# Fitting a nanobody to a fungal cupin

How can a binder satisfy a surface where charged and greasy groups lie side by side? This site, on a cupin type-1 domain-containing protein from Pleosporales, mixes lysines and acidic residues with valine, proline, leucine and tryptophan.

Target sequence: MQTTSLKALVIALAIGTTQAAPTAAELITTPTHLERYRKILADASGEKLLPEPELSKATIWDFSQSTGNIIGSNGGHVSGIDPQSFPFIFDADFNVNYATAGPCGILLPHIHPRANEFFTTIDNEFTVGTRLEIGVFGPNNPEYVHKLPKDSGTLFPQGSIHWQINDSQNCKPSTAVVFLTSSDPGSTAVLQEPVDASMAKRLLGRADFEQVRAITPPHIVKLLDKCFERCNIA

Starting nanobody: EVQLVESGGGLVQAGGSLRLSCAASGSVSRILETGWYRQAPGKQRVVVASILNGIFPAYSNSVKGRFTISRDNAKNTVYLQMNSLKPEDTAVYYCWLEESDFDDYWGQGTQVTVSS

Backbone model:
């Protein structure tokens, strides 16, 4: 039986009422959306909004920040919404990534095990490749490749193998906004040999790509080598 | 193997027009991108206009509104209609084509000279 002294109770009352953001463990054990949103958005009374700046921090995601091991390289930057640090996304059926690829920046072949992806180009081009599951084309398993102009997009179905390169002829950065149909989409590298799985999740420039060149499909290597030469990337 | 032959270059006064043509011959498979680069004396070769997937034209800012790229699929020929030409457009213009296997092909170049 736990006993609480009057001094311990008084100390608890004097500490104040500001609540820390809920952890993923707390949200998983909370039965209803209503109760989870209360834990995320309500003050200590449970009847009013969090005060500023806590309300803004709880409801606004800043894409300018790094998301874990996906940080800027000489290939560019990727930022996605982290459900652990942004619990407001926890119950959403989607996630969003912002990517700014420098010239010849690449996302290596990968899949999203728990989500479809819609890849949207904003201000420049991307070249993208897609390979669907076996059975869609009978015995065949072709890859299809497209140049996405600015203001366009394509679907990567859940489980499809896909890759994206900014090989635009103008050698300028390209921005993409990525919509994923899970708040926790996942990513699995699809290379000829095991490597650091985080390599498939980040934009690689030439120096980082050299570490995985030998296990990258030859046609992708060819495309990148042409881009590195054209854009004078060392 | 694909061979590209440009034509239609020449000397023109500022404000004038030229139409460049680029004919592709040989075994042409699926074209991912085709278009035009230019290289002024002492400068790097830069993209002018291209067609992505045979459908989507793209233009550099310096030529947008003045130049029009088009393609005749039956003749495997890409065209660059250049209007309102300026002395700054003076360059060697190169036709370029990328196939689905990412092989590149280049023409030999055609000179365009715009006099003031």
């Amino acid at each position: 039986m736990q006993t609480t002294s009057l001094k311990a109770l008084v100390i608890a009352l004097a500490i104040g009422t500001t609540q820390a953001a809920p952890t993923a463990a707390e949200l998983i054990t909370t039965p209803t959306h209503l109760e989870r949103y209360r834990k995320i958005l309500a003050d200590a009374s449970g009847e009013k909004l969090l005060p500023e700046p806590e309300l803004s921090k709880a409801t606004i995601w800043d894409f300018s920040q790094s998301t874990g091991n996906i940080i800027g390289s000489n290939g560019g930057h990727v930022s996605g919404i982290d459900p652990q640090s942004f619990p407001f996304i926890f119950d959403a059926d989607f996630n969003v990534n912002y990517a700014t690829a420098g010239p010849c920046g690449i996302l290596l072949p990968h899949i999203h095990p728990r989500a479809n992806e819609f890849f949207t180009t904003i201000d420049n081009e991307f070249t993208v490749g897609t390979r669907l599951e076996i059975g869609v084309f009978g015995p065949n398993n072709p890859e299809y490749v497209h140049k996405l102009p600015k203001d366009s997009g394509t679907l990567f179905p859940q489980g499809s193998i896909h890759w994206q390169i900014n090989d635009s002829q103008n050698c300028k950065p390209s921005t993409a906004v990525v919509f994923l149909t899970s708040s926790d989409p996942g990513s699995t590298a699809v290379l000829q040999e095991p490597v650091d799985a985080s390599m498939a999740k980040r934009l690689l420039g030439r120096a980082d790509f050299e570490q995985v060149r030998a296990i990258t499909p030859p046609h992708i290597v060819k495309l990148l080598d042409k881009c590195f030469e054209r854009c004078n990337i060392a | 193997e694909v061979q590209l032959v440009e034509s239609g270059g020449g000397l023109v006064q500022a404000g004038g027009s030229l139409r460049l043509s680029c004919a592709a011959s040989g075994s042409v498979s699926r074209i991912l991108e085709t278009g035009w680069y230019r290289q002024a004396p002492g400068k790097q070769r830069v993209v002018v206009a291209s067609i992505l997937n045979g459908i989507f034209p793209a233009y550099s800012n310096s030529v947008k509104g003045r130049f029009t790229i088009s393609r005749d699929n039956a003749k495997n020929t890409v065209y660059l209609q250049m209007n309102s030409l300026k002395p700054e457009d003076t360059a060697v213009y190169y036709c370029w084509l990328e196939e689905s296997d990412f092989d590149d092909y280049w023409g030999q170049g055609t000179q365009v000279t715009v006099s003031s």

All structures and outcomes here come from computation, not experiment. Numbering is sequential along each chain: residues up to 116 named here are the binder's, and higher numbers are the target's. Each variant is made from, and compared with, the best design so far.

## V28A, P57L and E99D

Problem: Val28, Pro57 and Glu99, in binding loops CDR1, CDR2 and CDR3 respectively, make no lasting target contact. Does swapping them matter?

Solution: Predicted binding is about the same, and the starting design stays. The new residues do not engage the target either.

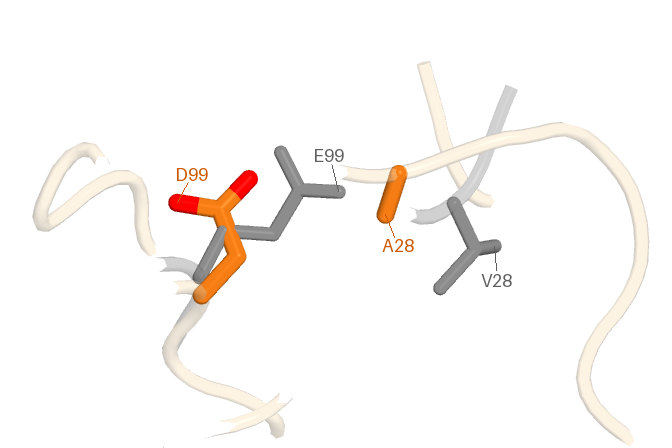
V28A and E99D, with old side chains gray and new ones orange; target residues, blue elsewhere, are too distant to appear. In every panel, a dashed line is a polar contact in that particular model; a bond that most other predictions lack is treated as absent in the text.

## E33Q

Problem: Glu33 in CDR1 forms a salt bridge with target Lys147 but lies near the negative Glu125. Is a neutral amide preferable?

Solution: The computed result is a tie, so Glu33 stays. Gln33 rests against Lys147, and the lost attraction may offset the relieved repulsion.

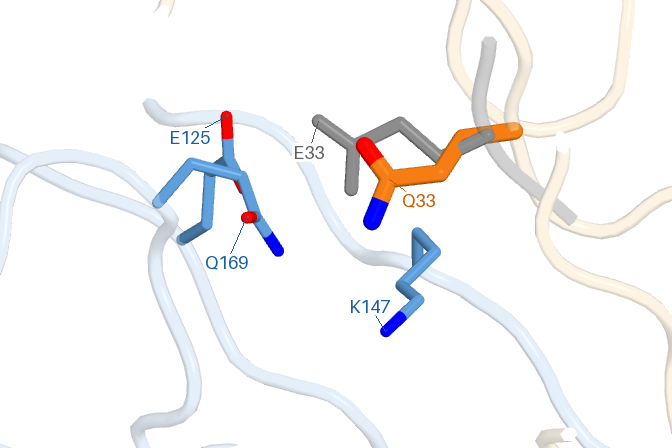
E33Q beside target Glu125, Lys147 and Gln169.

## R30V, L52V and F56L

Problem: Arg30 in CDR1 hydrogen-bonds to target His146 and the Val145 backbone. In CDR2, Leu52 lies against Glu125, Lys147 and Pro149, and Phe56 against Pro149. What do smaller hydrophobic residues do?

Solution: The variant is predicted to bind far worse and cannot be placed reliably. Lost hydrogen bonds and looser packing are plausible causes, but no swap is isolated.

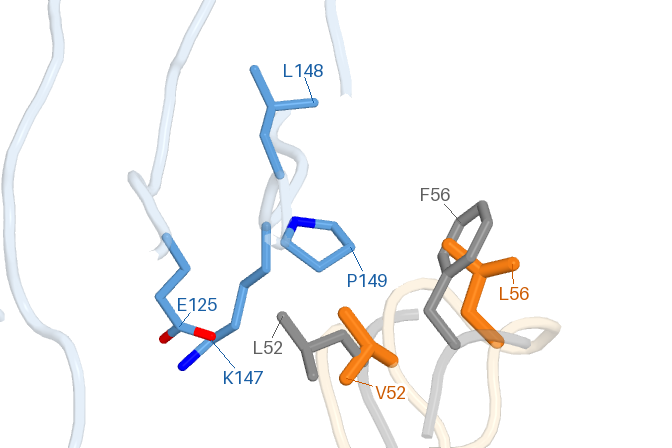
L52V and F56L near target Glu125, Lys147 and Pro149.

## R30P, N53L and F102N

Problem: Arg30 bonds to a target strand, as does CDR2's Asn53 at the Lys147 backbone. Phe102 in CDR3 nestles among Val145, Trp163, His219, Lys222 and Leu223. Can these positions trade polar and nonpolar character?

Solution: The combination underperforms badly in silico, with no dependable binding geometry. Placing an amide in the ring's largely hydrophobic pocket may contribute.

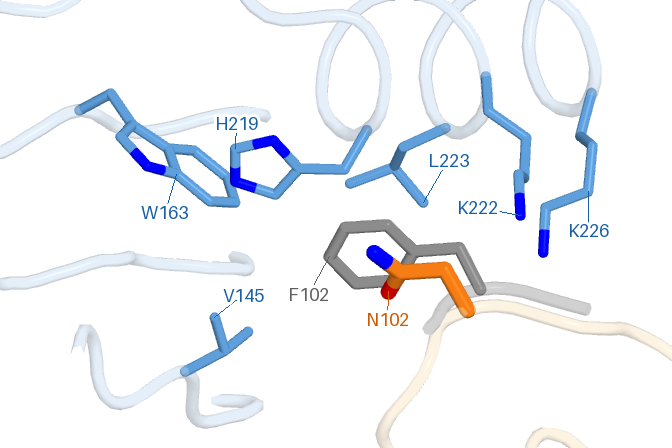
F102N laid onto the earlier design's pose, near target Val145, Trp163 and Leu223.

## A58V

Problem: Ala58 in CDR2 only grazes target Glu125. What does a bulkier valine change?

Solution: The variant is predicted to bind better, and A58V is carried forward. Val58 still just brushes Glu125, so the contacts do not explain the gain.

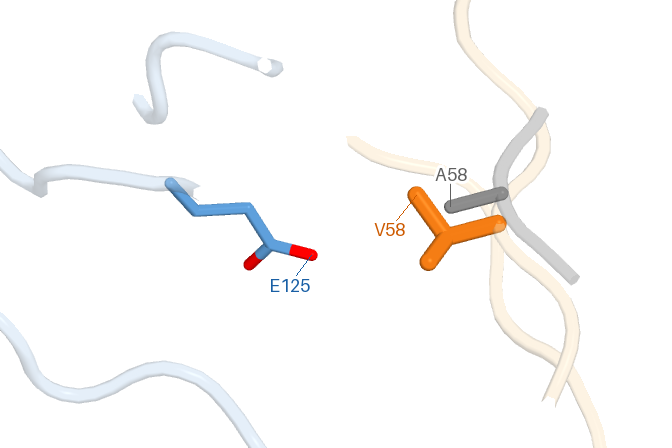
A58V beside target Glu125.

## S29K, N53D and I55G

Problem: Ser29 in CDR1 and Ile55 in CDR2 have no stable target partners, while Asn53 touches Lys147 and bonds to its backbone. How do new charges and a glycine fare?

Solution: The swaps are computed to be favorable together, and all are kept. Asp53 retains the backbone bond and now touches and hydrogen-bonds to His146. A carboxylate may suit that histidine, though the other swaps could share the credit.

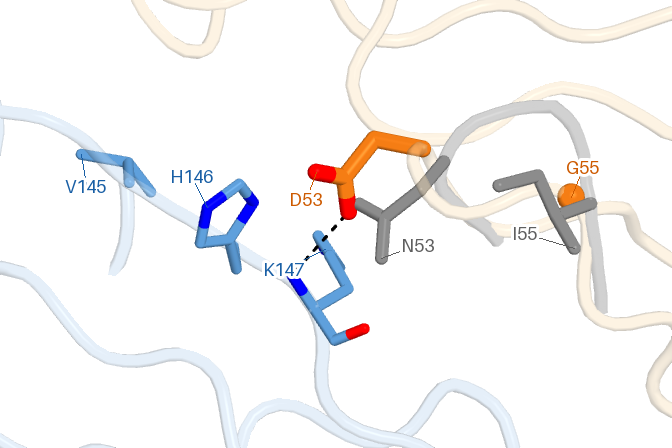
N53D and I55G with target Val145, His146 and Lys147.

## L52R

Problem: Leu52 spans target Glu125, Lys147 and Pro149. What happens with a positive arginine here?

Solution: It is predicted to bind far worse. Arg52 forms a salt bridge with Glu125 and still meets Lys147, but leaves Pro149, while Arg30 loses its Val145 bond. The ion pair apparently cannot replace leucine's fit.

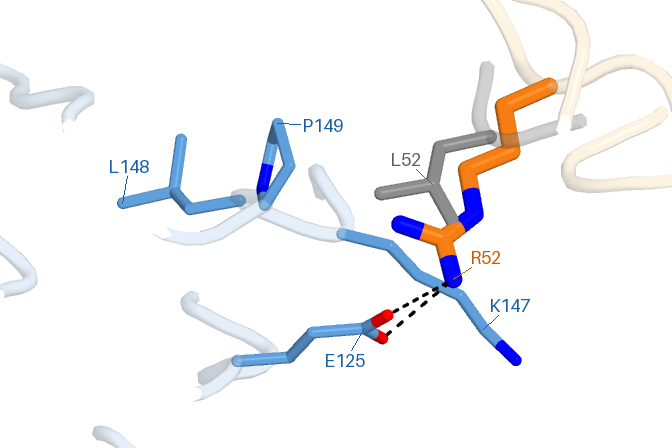
L52R among target Glu125, Lys147 and Pro149.

## F102Y

Problem: Phe102 sits between target strand residues Val145 and Trp163 and the helix bearing His219, Lys222 and Leu223. What does adding a hydroxyl do?

Solution: Little changes in predicted binding, and Phe102 stays. Tyr102 holds the helix but loses Val145 and Trp163, while binder Leu32 slips off Val145 and Lys147. An aromatic ring against the helix may be enough.

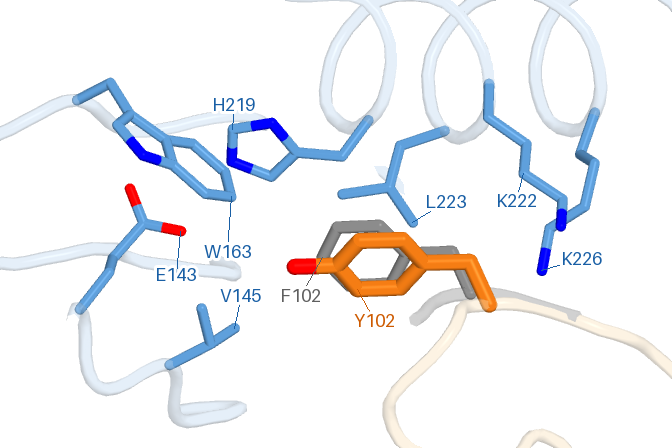
F102Y with target Val145, Trp163, His219 and Leu223.

## L32D, E98I and D101E

Problem: Leu32 in CDR1 covers target Val145 and Lys147. In CDR3, Glu98 pairs with Lys147 and Lys226 near Asp167, and Asp101's backbone bonds to Lys222. Can the charges be rearranged?

Solution: The set is computed to be highly unfavorable and yields no trustworthy complex. Removing Glu98's salt bridges and putting a charge against Val145 are both possible costs.

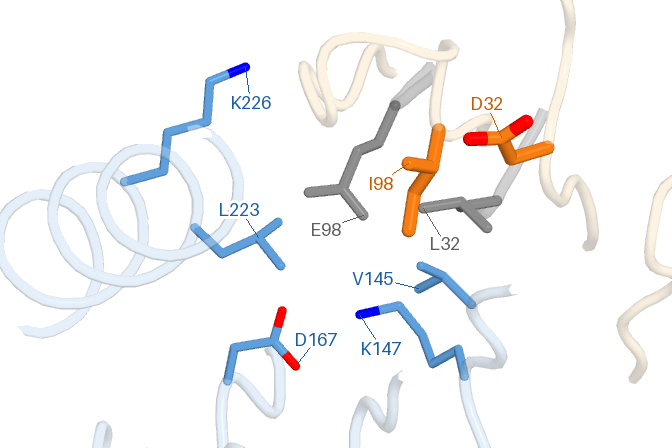
E98I and L32D near target Val145, Lys147, Asp167 and Lys226.

## E33L, D53E and F102V

Problem: Glu33 now engages target Lys147 and Gln169, Asp53 holds His146, and Phe102 fills its pocket. What follows from a leucine, a longer acid and a valine?

Solution: The variant falls far behind in silico, and its placement is uncertain. A missing salt bridge, an overlong acid or an underfilled pocket could each contribute.

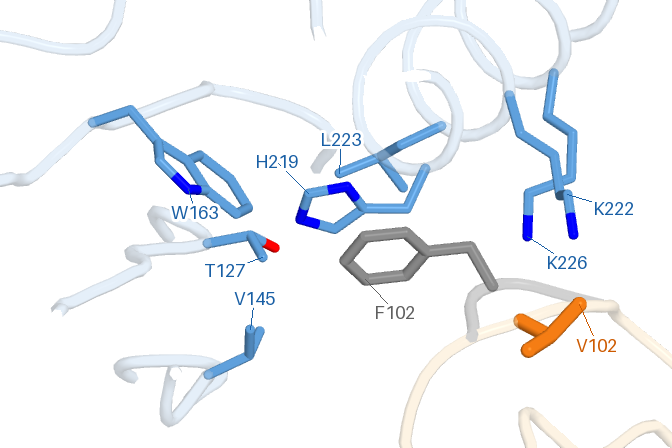
F102V laid onto the earlier design's pose, near target Val145, Trp163 and Leu223.

## L52Q

Problem: Leu52 touches both the charged Glu125 and Lys147 and the nonpolar Pro149. Does neutral, polar glutamine suit this mixture?

Solution: Far worse binding is predicted. Gln52 hydrogen-bonds to Glu125 and stays against Lys147 but, like arginine, loses Pro149. This suggests that nonpolar fit matters more here than polar bonding.

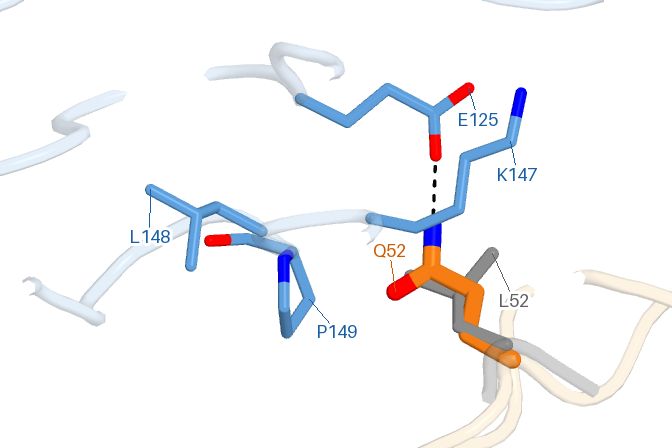
L52Q beside target Glu125, Lys147 and Pro149.

## L32F, D53T and F102P

Problem: Leu32 meets target Val145 and Lys147, Asp53 bonds to His146, and pocket residue Phe102 bonds through its backbone to Lys226. How do different shapes fare?

Solution: They underperform severely in silico, leaving no reliable structure to inspect. Proline restricts the backbone and cannot reach as far as phenylalanine, which may be part of the cause.

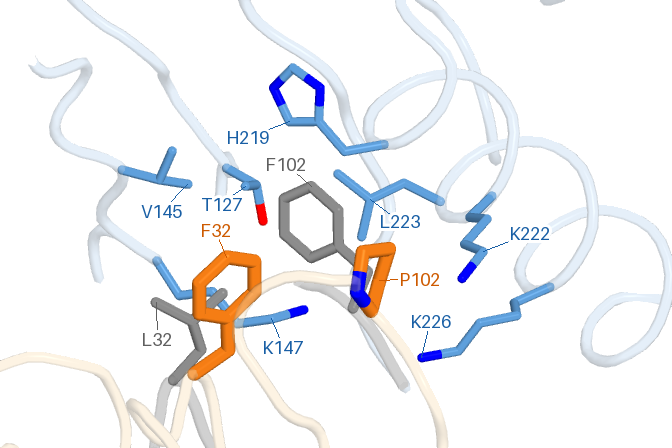
F102P and L32F near target Val145, Lys147, Leu223 and Lys226.

## T34I, F56W and E99D

Problem: Thr34 in CDR1 and Glu99 lack persistent target contacts, while Phe56 leans on Pro149. What comes of swapping both while enlarging the ring?

Solution: This variant outperforms the best design so far in silico and replaces it. Trp56 stays on Pro149, and Ile34 and Asp99 remain unengaged. Glu33 loses its Gln169 bond, and Phe102 its Lys222 contact. The broader ring may cover proline better, but its effect is not isolated.

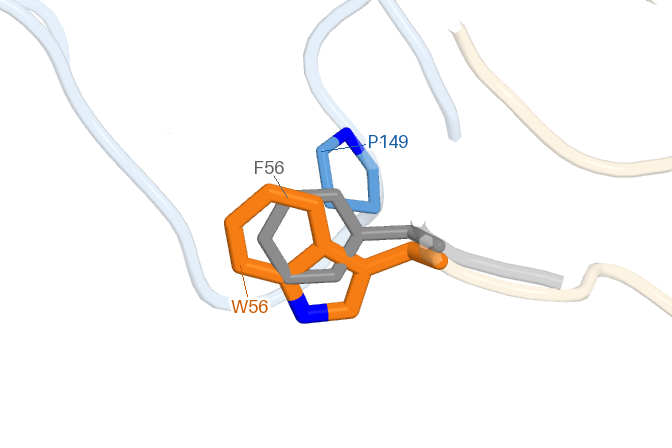
F56W against target Pro149.

## R30H, L52I and F102Y

Problem: Arg30 bonds to the target's Val145 backbone, Leu52 touches Glu125, Lys147 and Pro149, and Phe102 reaches Trp163. Are chemically related residues interchangeable here?

Solution: Together they are predicted to bind far worse. His30 disengages, Ile52 keeps Pro149 but loses Glu125, and Tyr102 misses Trp163. Asp53's bond to His146 also disappears. Since F102Y alone was neutral earlier, suspicion falls mainly on the other swaps.

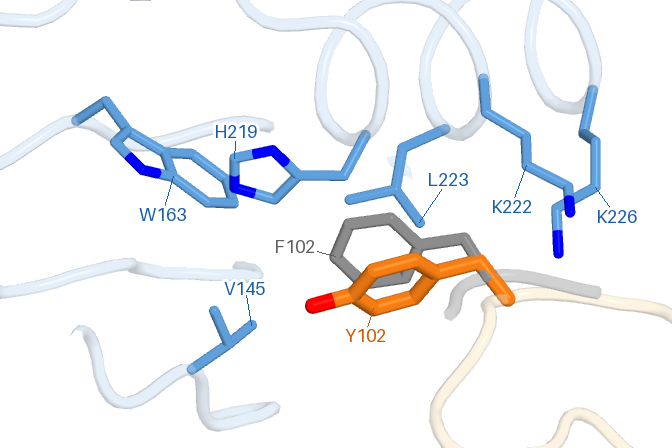
F102Y among target Val145, Trp163, His219 and Lys222.

## R30L, F102M and D103L

Problem: Arg30 holds the target's Val145 backbone, Phe102 occupies the pocket, and its CDR3 neighbor Asp103 pairs with Lys222. What if all become nonpolar chains?

Solution: The change is computed to be unfavorable. Leu30 finds no steady partner, Met102 keeps most pocket contacts but not Trp163, and Leu103 touches Lys222 without a salt bridge. Lost polar bonds may matter alongside the lost ring.

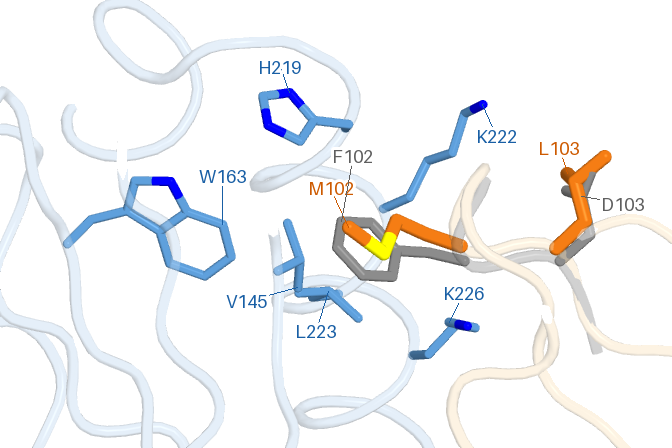
F102M and D103L near target Trp163, Lys222 and Lys226.

## L32M, L52R and D101N

Problem: Leu32 contacts target Val145 and Lys147, Leu52 lies across Glu125, Lys147 and Pro149, and Asp101's backbone bonds to Lys222. Does arginine behave differently in new company?

Solution: The variant again underperforms heavily in silico. Met32 adds His146, but Arg52 pairs with Glu125 and abandons Pro149, Asn101 loses the backbone bond, and Glu33 loses its salt bridge. L52R's earlier result suggests it could account for much of this.

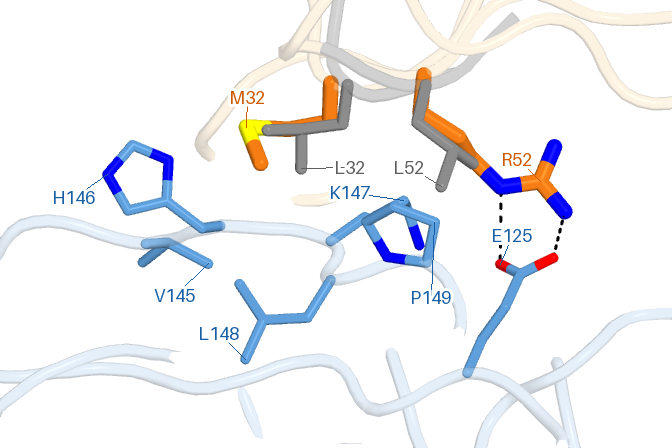
L52R and L32M with target Glu125, Val145, His146, Lys147 and Pro149.

## The resulting design

The overall best carries S29K, T34I, N53D, I55G, F56W, A58V and E99D. It is predicted to bind far better than the start, with a confidently modelled interface.

Final sequence: EVQLVESGGGLVQAGGSLRLSCAASGSVKRILEIGWYRQAPGKQRVVVASILDGGWPVYSNSVKGRFTISRDNAKNTVYLQMNSLKPEDTAVYYCWLEDSDFDDYWGQGTQVTVSS

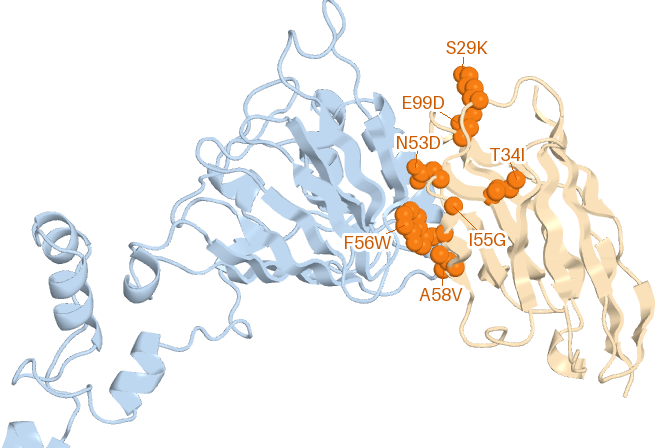
The final complex, with the target pale blue, the binder pale orange and changed side chains as orange spheres.

## What this target wants

The predictions most clearly favor leucine at binder position 52, lying across target Glu125, Lys147 and Pro149. They also favor an aromatic ring at 102 against the target helix, and valine at 58. Asp53 beside His146 and Trp56 on Pro149 belong to favorable combinations, though neither swap was tested alone.

In the modelled interface, binder Glu33, Glu98, Asp103 and Asp104 supply negative partners for target Lys147, Lys222 and Lys226, although glutamine is tolerated at 33. Arg30 bonds to the Val145 backbone, and Leu32 gives that strand nonpolar cover. Binder Tyr37, Val47 and Trp96, never varied, surround target Gln169.

The predictions argue against arginine or glutamine at 52, even though each gains a polar bond. With less certainty, because the swaps came in groups, they also discourage removing the ring at 102, replacing Arg30 or Leu32, or making the lysine-facing acids hydrophobic.